# Reading a nanobody interface, one substitution at a time

Our target is a toprim domain-containing protein from Mycobacteroides abscessus: MTVAGDRPRLYNTLSLWKPVETVAITEGELDAIAAESCGTRAVGVPGATSWQRYFREPFLGYQTVYILADGDEAGIQFANTVASDLPNARIVPMPKGSDVNDFVLREGREALKDRLK

Our starting binder is a 125-residue nanobody: EVQLVESGGGLVQPGGSLRLSCAASGFTFDHYAMSWVRQAPGKGLEWVATIQALYDITYYVDSVKGRFTISRDNAKKSLYLQMNSLRAEDTAVYYCARSMIIYYGGEDPVEIDHRGQGTLVTVSS

A model of the two together, with the target as the first chain:
């Protein structure tokens, strides 16, 4: 079930200048390579258990950090773990049963970029 | 196993107040956004409010803004809804829900993957 609500926005940008740039976080290097082939700057994390809270520091300067979550329970848990440390994160799940590489192969490179607009 | 158990519902007069509680177990509570949704008799589910896991970032449906306050206590793994200035149209079964704010190209809908059994709130003279 999907329930729509107010857009979750941070309003401190009016008092602090932040970069306009965005970046993606993926689970693993292959998905990061796939995202970069679509024109999206991406950083791979080698698994949910490898995420450390201090990894958040270089990401806090971006306007938006997209977490490209694999379309399974483990991918969703990874996304929630990372997002719990990043107030500027937005979770972008892949279709059920797919990772980023699968999505790009099936839907094409422009499809991923359109999800991140 | 994810479990969400609501309590605090009851009969209240218009203008009155109630506080709903939800006890969560079986997951890492402070990693998930949490929501209240409600279902009025004969109607579909209506989203009421959401609170993010990090900071006190909250969202409300327009009809309850200024009257309802969502809050959470991560140490107690509990979600709350303080309902003030209740109206007859607030009569519904209220559900605690584990949720995520998921981005779909320009929109941030709230998606729910689990909800509890519900607690009935009746606002009546």
């Amino acid at each position: 079930m999907t329930v729509a609500g107010d857009r979750p926005r941070l309003y401190n940008t009016l008092s602090l200048w932040k970069p306009v740039e965005t970046v993606a976080i993926t689970e693993g290097e292959l998905d990061a390579i796939a995202a970069e082939s679509c024109g999206t700057r991406a950083v791979g994390v080698p698994g949910a258990t490898s995420w450390q809270r201090y990894f958040r520091e270089p990401f806090l300067g971006y306007q938006t950090v997209y977490i490209l979550a694999d379309g399974d329970e483990a991918g969703i848990q990874f996304a929630n773990t990372v997002a719990s440390d990043l107030p500027n994160a937005r979770i972008v799940p892949m279709p059920k049963g797919s990772d980023v590489n699968d999505f790009v192969l099936r839907e094409g490179r422009e499809a991923l970029k359109d999800r991140l607009k | 196993e994810v479990q969400l158990v609501e309590s605090g519902g009851g009969l209240v007069q218009p203008g009155g107040s109630l506080r709903l509680s939800c006890a969560a177990s079986g997951f890492t509570f402070d990693h998930y956004a949490m929501s209240w949704v409600r279902q009025a008799p004969g109607k579909g589910l209506e989203w009421v409010a959401t609170i993010q896991a990090l900071y006190d970032i909250t969202y409300y449906v327009d009809s309850v803004k200024g009257r309802f306050t969502i809050s959470r206590d991560n140490a107690k793994k509990s979600l709350y809804l303080q309902m003030n200035s209740l109206r007859a149209e607030d009569t519904a079964v209220y559900y605690c829900a584990r949720s995520m704010i998921i981005y779909y190209g320009g929109e941030d809908p709230v998606e729910i993957d689990h909800r509890g059994q519900g607690t009935l709130v009746t606002v009546s003279s």

Let's look at the site. Binder CDR1 lies against a target helix carrying N80, T81 and S84, while CDR2 meets the following loop at P87. CDR3 runs along the target strand from R90 to P93 and reaches the end of the chain, R115 to K117. Numbering is sequential along each chain and follows no antibody scheme.

Every structure and outcome here is computed rather than measured. We make each mutant from the best design so far, which we call the template, and compare it with that design.

## Y104T

For the Y104T mutant, predicted binding deteriorates sharply. The original tyrosine, in CDR3, only grazes target R115, yet with threonine the binder has no reliable placement on the target. So faint a contact does not explain so large a loss.

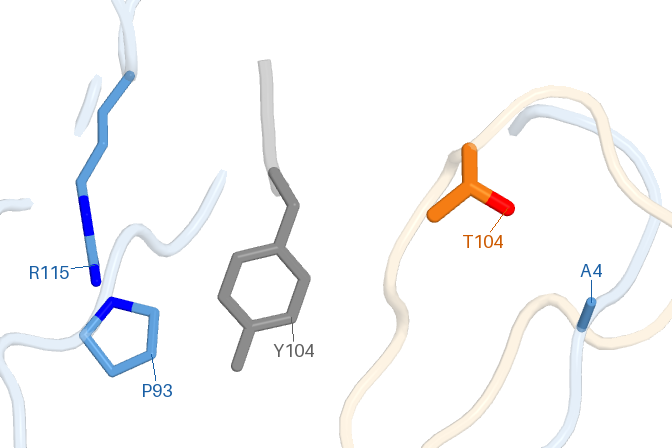
Y104T laid onto the earlier pose, with the old side chain gray, the new one orange, and target A4, P93 and R115 blue. These views use one predicted model apiece and draw its polar contacts as dashes; the description keeps to bonds found in a majority of the models.

## L54R

Next we assess L54R, and the binder is predicted to outperform the template by a wide margin. Leucine at this CDR2 position rests on target P87. Arginine instead lies against target S84 and forms a salt bridge with D85, despite the nearby positive charge of target R53.

The pose also shifts, and binder Y55 gains hydrogen bonds to target R56 and the D85 backbone, along with packing against D85. The charge pair and the new seating plausibly both help. This mutant becomes our template.

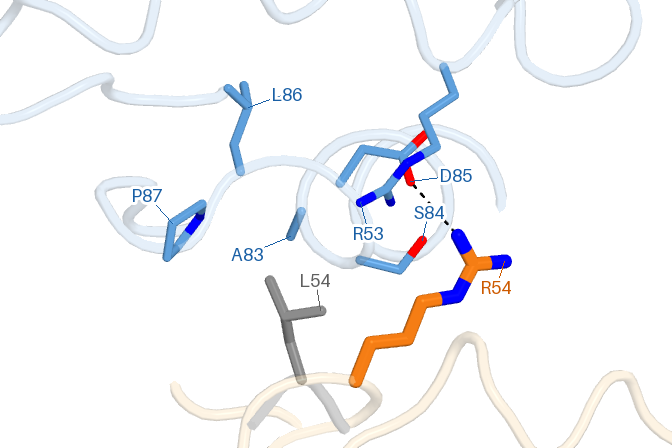
L54R with target R53 and the stretch from A83 to P87.

## Y103W

The verdict on Y103W is reduced predicted binding. This CDR3 tyrosine nestles among target Y66, R90, V92, L116 and K117, and its backbone pairs with that of I91. Tryptophan keeps most of this but loses L116 and a hydrogen bond to the K117 backbone, while binder Y55 loses its bond to target R56. A larger ring seems a poor trade for the hydroxyl.

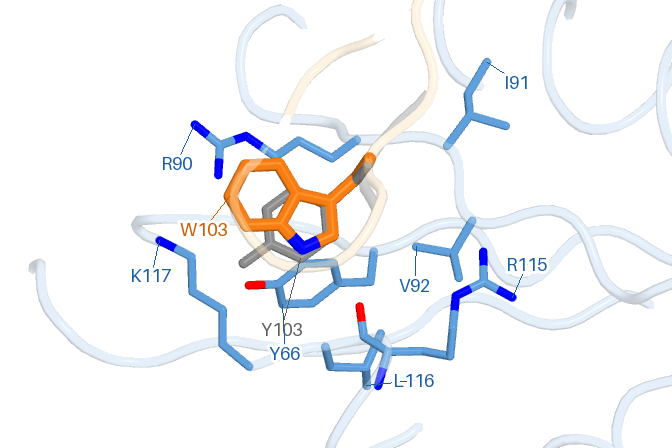
Y103W among target Y66, R90 to V92, and R115 to K117.

## Y104W

Mutant Y104W behaves as a compromised binder in the prediction. In the current template, tyrosine leans against target R115, and tryptophan does the same. The contacts leave the difference unexplained, and we keep tyrosine.

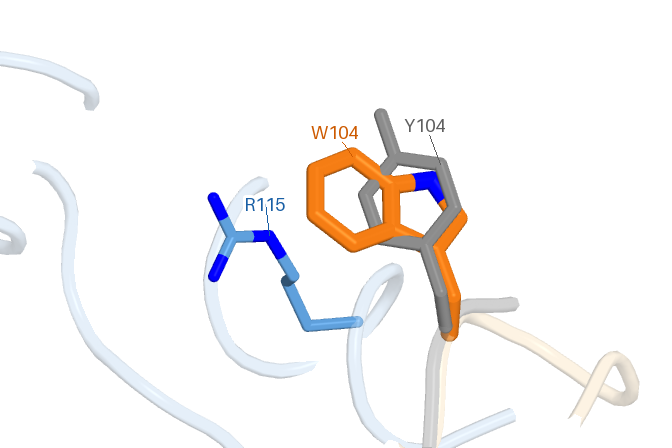
Y104W beside target R115.

## D108G

D108G in the binder is expected to lower affinity greatly. The CDR3 aspartate forms a salt bridge with target R90, and with glycine no dependable pose emerges. Glycine both removes the charge and loosens the backbone, so either effect may contribute.

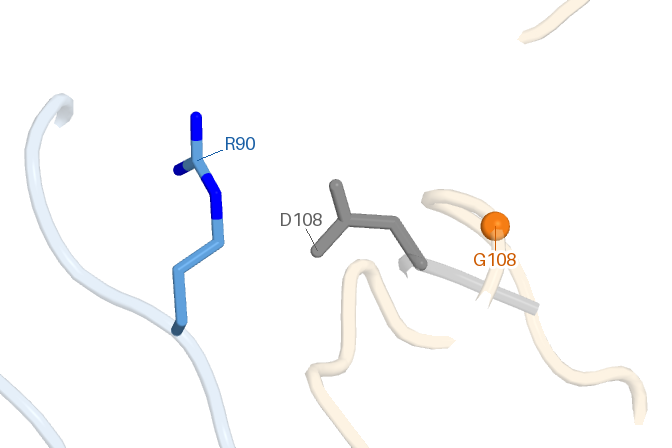
D108G beside target R90.

## M100Y

For the M100Y mutant, modelled binding deteriorates. Methionine in CDR3 touches two hydrophobic target residues, I76 on the helix and I91 on the strand. Tyrosine keeps only I76, which suggests that a flexible chain spans this gap better than a rigid ring.

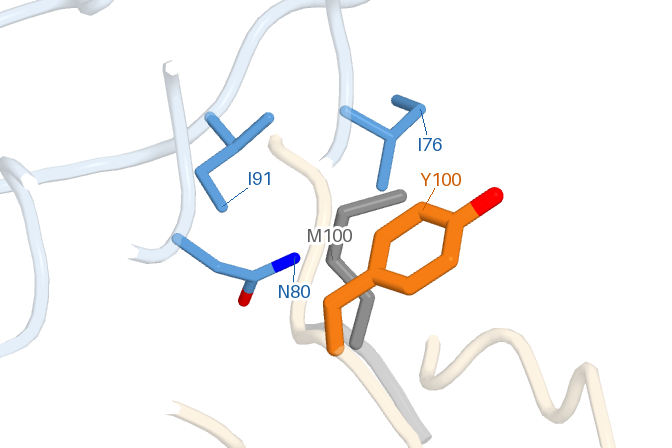
M100Y with target I76, N80 and I91.

## G106A

When we assess G106A, the binder is predicted to fall far below the template. This CDR3 glycine makes a backbone hydrogen bond with the backbone of target K117. Alanine has no lasting target contact, and the pose shifts, bringing binder M100 against target N80. The loop may need a shape, or a close approach, that glycine allows.

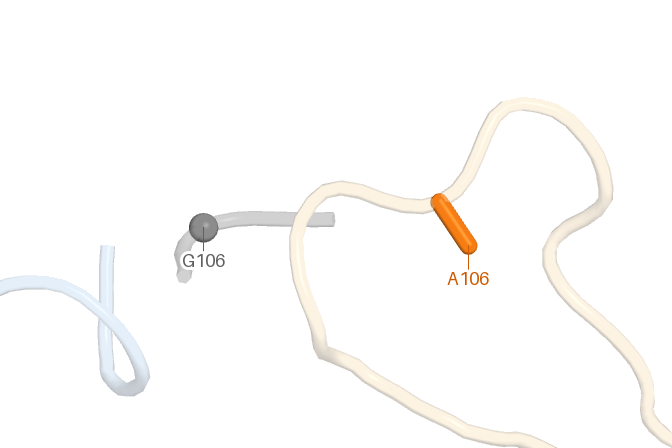
G106A, with the old binder laid onto the new pose and no target residue close enough to draw.

## S99N

The computed verdict on S99N is greatly reduced binding. Serine, near the start of CDR3, just brushes target N80, while the asparagine mutant cannot be placed with confidence. The contacts say little here, though a larger side chain might disturb the base of the loop.

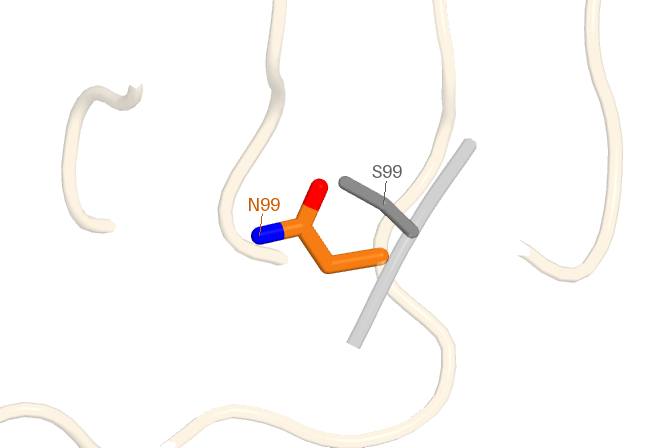
S99N, with no target residue near enough to show.

## I101L

Mutant I101L is predicted to behave as a weaker binder. Both side chains at this CDR3 position make only glancing contact with target I91, so the interface offers no clear reason. Chemically, leucine keeps the size but moves the branch one carbon farther from the backbone.

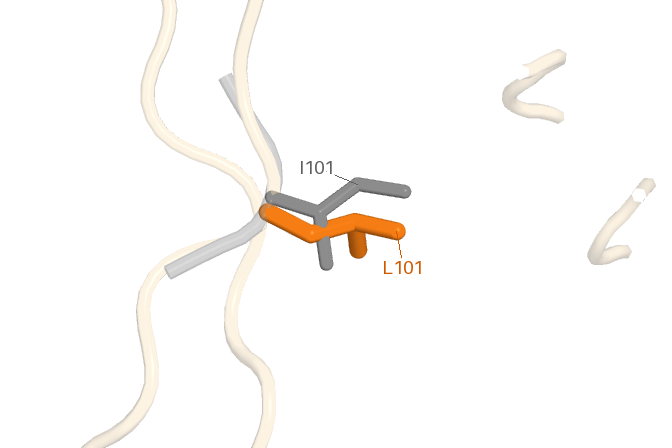
I101L, with no target residue in drawing range.

## I101V

I101V is expected to leave affinity about intact. Valine skims target I91 just as isoleucine does, although binder G106 loses its backbone bond to target K117. Valine and isoleucine both branch at the beta carbon, unlike leucine, and that may support an extended backbone here. With no clear gain, the template keeps isoleucine.

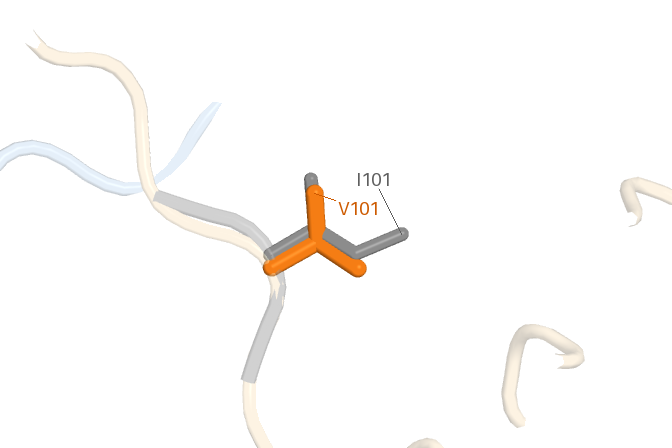
I101V, with no target residue close enough to appear.

## G106Y

For the G106Y mutant, predicted binding deteriorates severely. Where glycine bonds to the backbone of target K117, tyrosine leaves us without a trustworthy pose. Both a small and a large side chain are costly here. Since I101V loses the same bond with little consequence, loop shape or crowding seems a likelier cause than the bond alone.

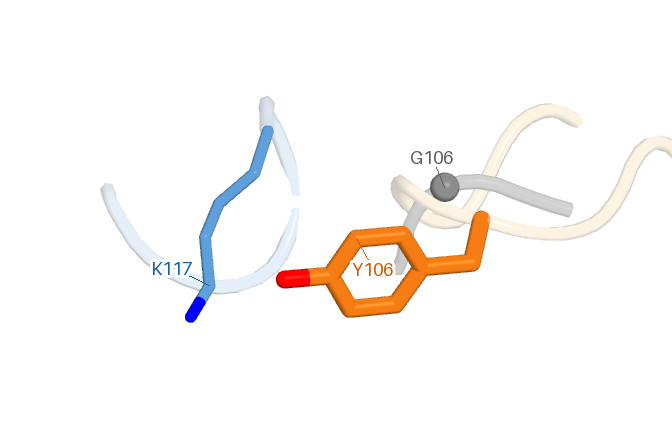
G106Y beside target K117.

## Q52R

We assess Q52R, and the binder outperforms the template in the prediction. Glutamine at this CDR2 position has no consistent partner on the target. Arginine rests against target P87 and hydrogen-bonds to the backbone of L86 and P87. Its length and its several donors probably let it reach carbonyls that glutamine misses. We carry Q52R forward alongside L54R.

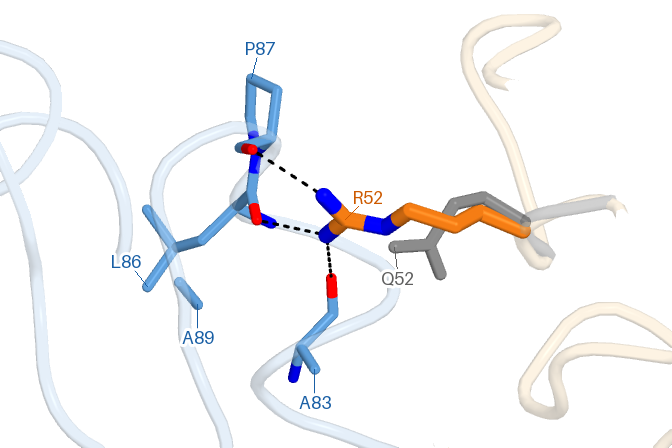
Q52R with target A83, L86, P87 and A89.

## Y55F

The verdict on Y55F is improved predicted binding. The CDR2 tyrosine touches target D85 and P87 and hydrogen-bonds to R56 and the D85 backbone. Phenylalanine gives up those bonds but lies along target S84, D85, L86 and P87, while binder R54 gains a bond to the target S84 backbone.

Removing the hydroxyl may let the ring settle more snugly, and surface hydrogen bonds often add little because water competes for them. Y55F joins the template.

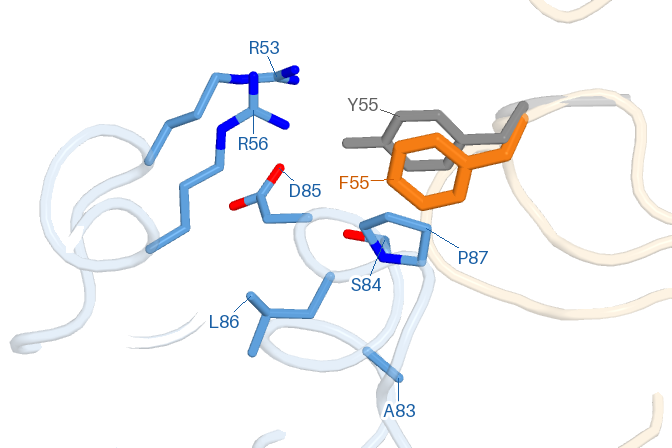
Y55F with target R53, R56 and A83 to P87.

## M100E

Mutant M100E behaves as a badly compromised binder in the prediction. Methionine now contacts target I76, N80 and I91, whereas glutamate keeps only I76. Binder R54 also loses a hydrogen bond to target S84. Like tyrosine, glutamate fails to span helix and strand, and placing a charge on this greasy patch probably adds to the cost.

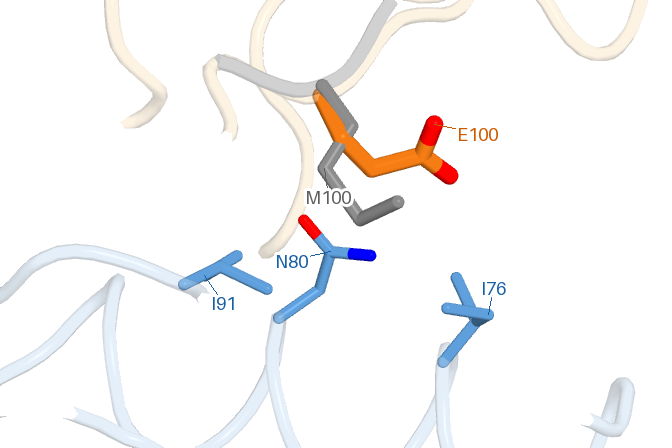
M100E with target I76, N80 and I91.

## Y103R

Y103R in the binder is expected to lower affinity. Arginine retains contact with target Y66 and L116, keeps the backbone pairing with I91, and bonds to the backbones of L116 and K117. However, it loses the ring's packing against target R90 and V92, and binder R52 and R54 rearrange their hydrogen bonds. Polar contacts apparently cannot fully replace the aromatic face.

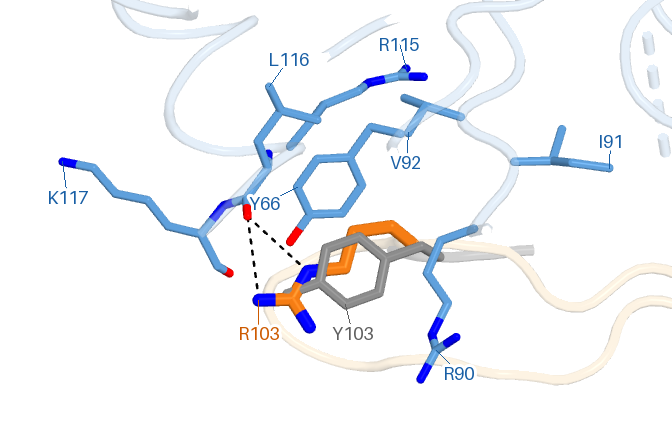
Y103R among target Y66, R90 to V92, and R115 to K117.

## Y103M

For the Y103M mutant, computed binding deteriorates steeply. Methionine keeps target Y66, R90 and the I91 backbone pairing, but loses V92, L116 and the bond to the K117 backbone. Binder CDR2 rearranges much as it does with Y103R. Taken together, the substitutions here suggest that tyrosine supplies both broad packing and a well-placed hydrogen bond donor.

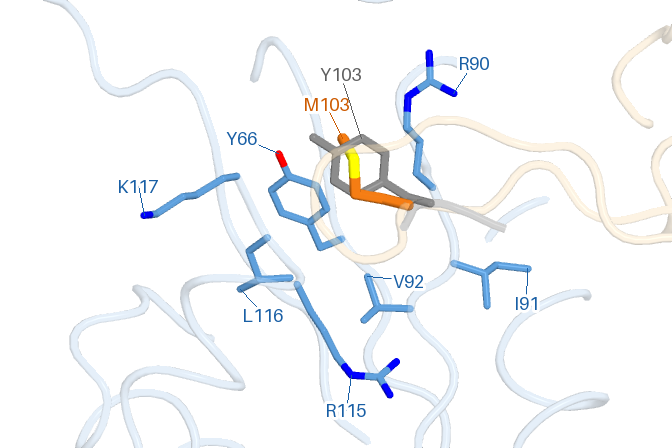
Y103M among target Y66, R90 to V92, and R115 to K117.

## I102P

On assessing I102P, we find the binder predicted to underperform the template. This CDR3 isoleucine sits against target P93, while proline merely grazes I91. Neighboring binder residues pick up contacts, but binder H31 lets go of target T81, and binder R52 stops packing against target P87. Proline's constrained backbone may alter how the whole binder sits.

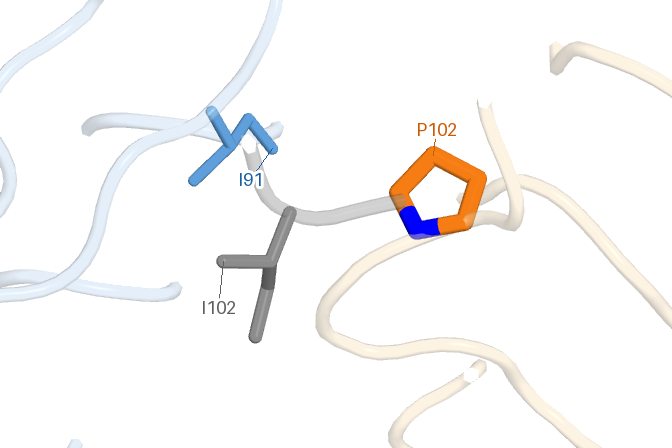
I102P near target I91, with the old binder laid onto the new pose.

## R52A

The predicted verdict on R52A is much reduced binding. In this template, arginine rests on target P87 and bonds to the backbones of A83, L86 and P87. Alanine holds none of these contacts. Binder R54 also loses a bond to target S84, and binder M100 leaves target N80. As with glutamine, the likely shortfall is in reach and hydrogen bonding.

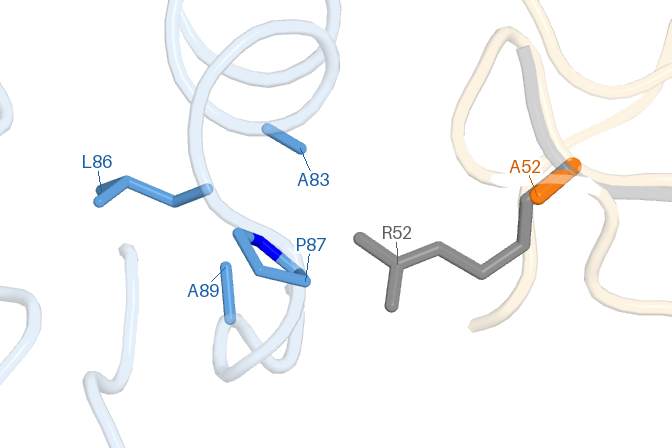
R52A with target A83, L86, P87 and A89.

## L54R, Q52R and Y55F together

Our best design carries these three CDR2 substitutions. It has a confidently modelled interface and is predicted to bind far better than the starting nanobody.

Here is its sequence: EVQLVESGGGLVQPGGSLRLSCAASGFTFDHYAMSWVRQAPGKGLEWVATIRARFDITYYVDSVKGRFTISRDNAKKSLYLQMNSLRAEDTAVYYCARSMIIYYGGEDPVEIDHRGQGTLVTVSS

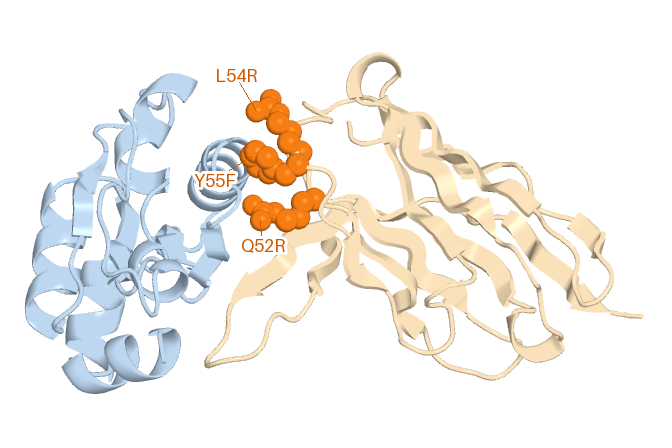
The whole final complex, with the target pale blue, the binder pale orange, and the Q52R, L54R and Y55F side chains as orange spheres.

## What this target wants from a binder

Where the target helix runs into its loop, from A83 to P87, the predictions favor long hydrogen bond donors beside a nonpolar ring. Binder R52 reaches the target backbone, binder R54 pairs with target D85, and binder F55 covers the stretch from S84 to P87. Nearby, binder H31 and Y32 contact target T81 and N80, though no mutant tests them.

Along the target strand and chain end, the predictions favor the CDR3 we start with. That means flexible, hydrophobic M100 between target I76 and I91, I102 against target P93, Y103 with both its ring and its hydroxyl, and acidic D108 opposite target R90. They also favor binder S99, a beta-branched residue at 101, Y104 and G106, all of which matter more than their modest contacts suggest.

Finally, the predictions steer us away from a short side chain at binder position 52, a ring or negative charge at 100, proline at 102, added bulk at 106, and loss of the acid at 108.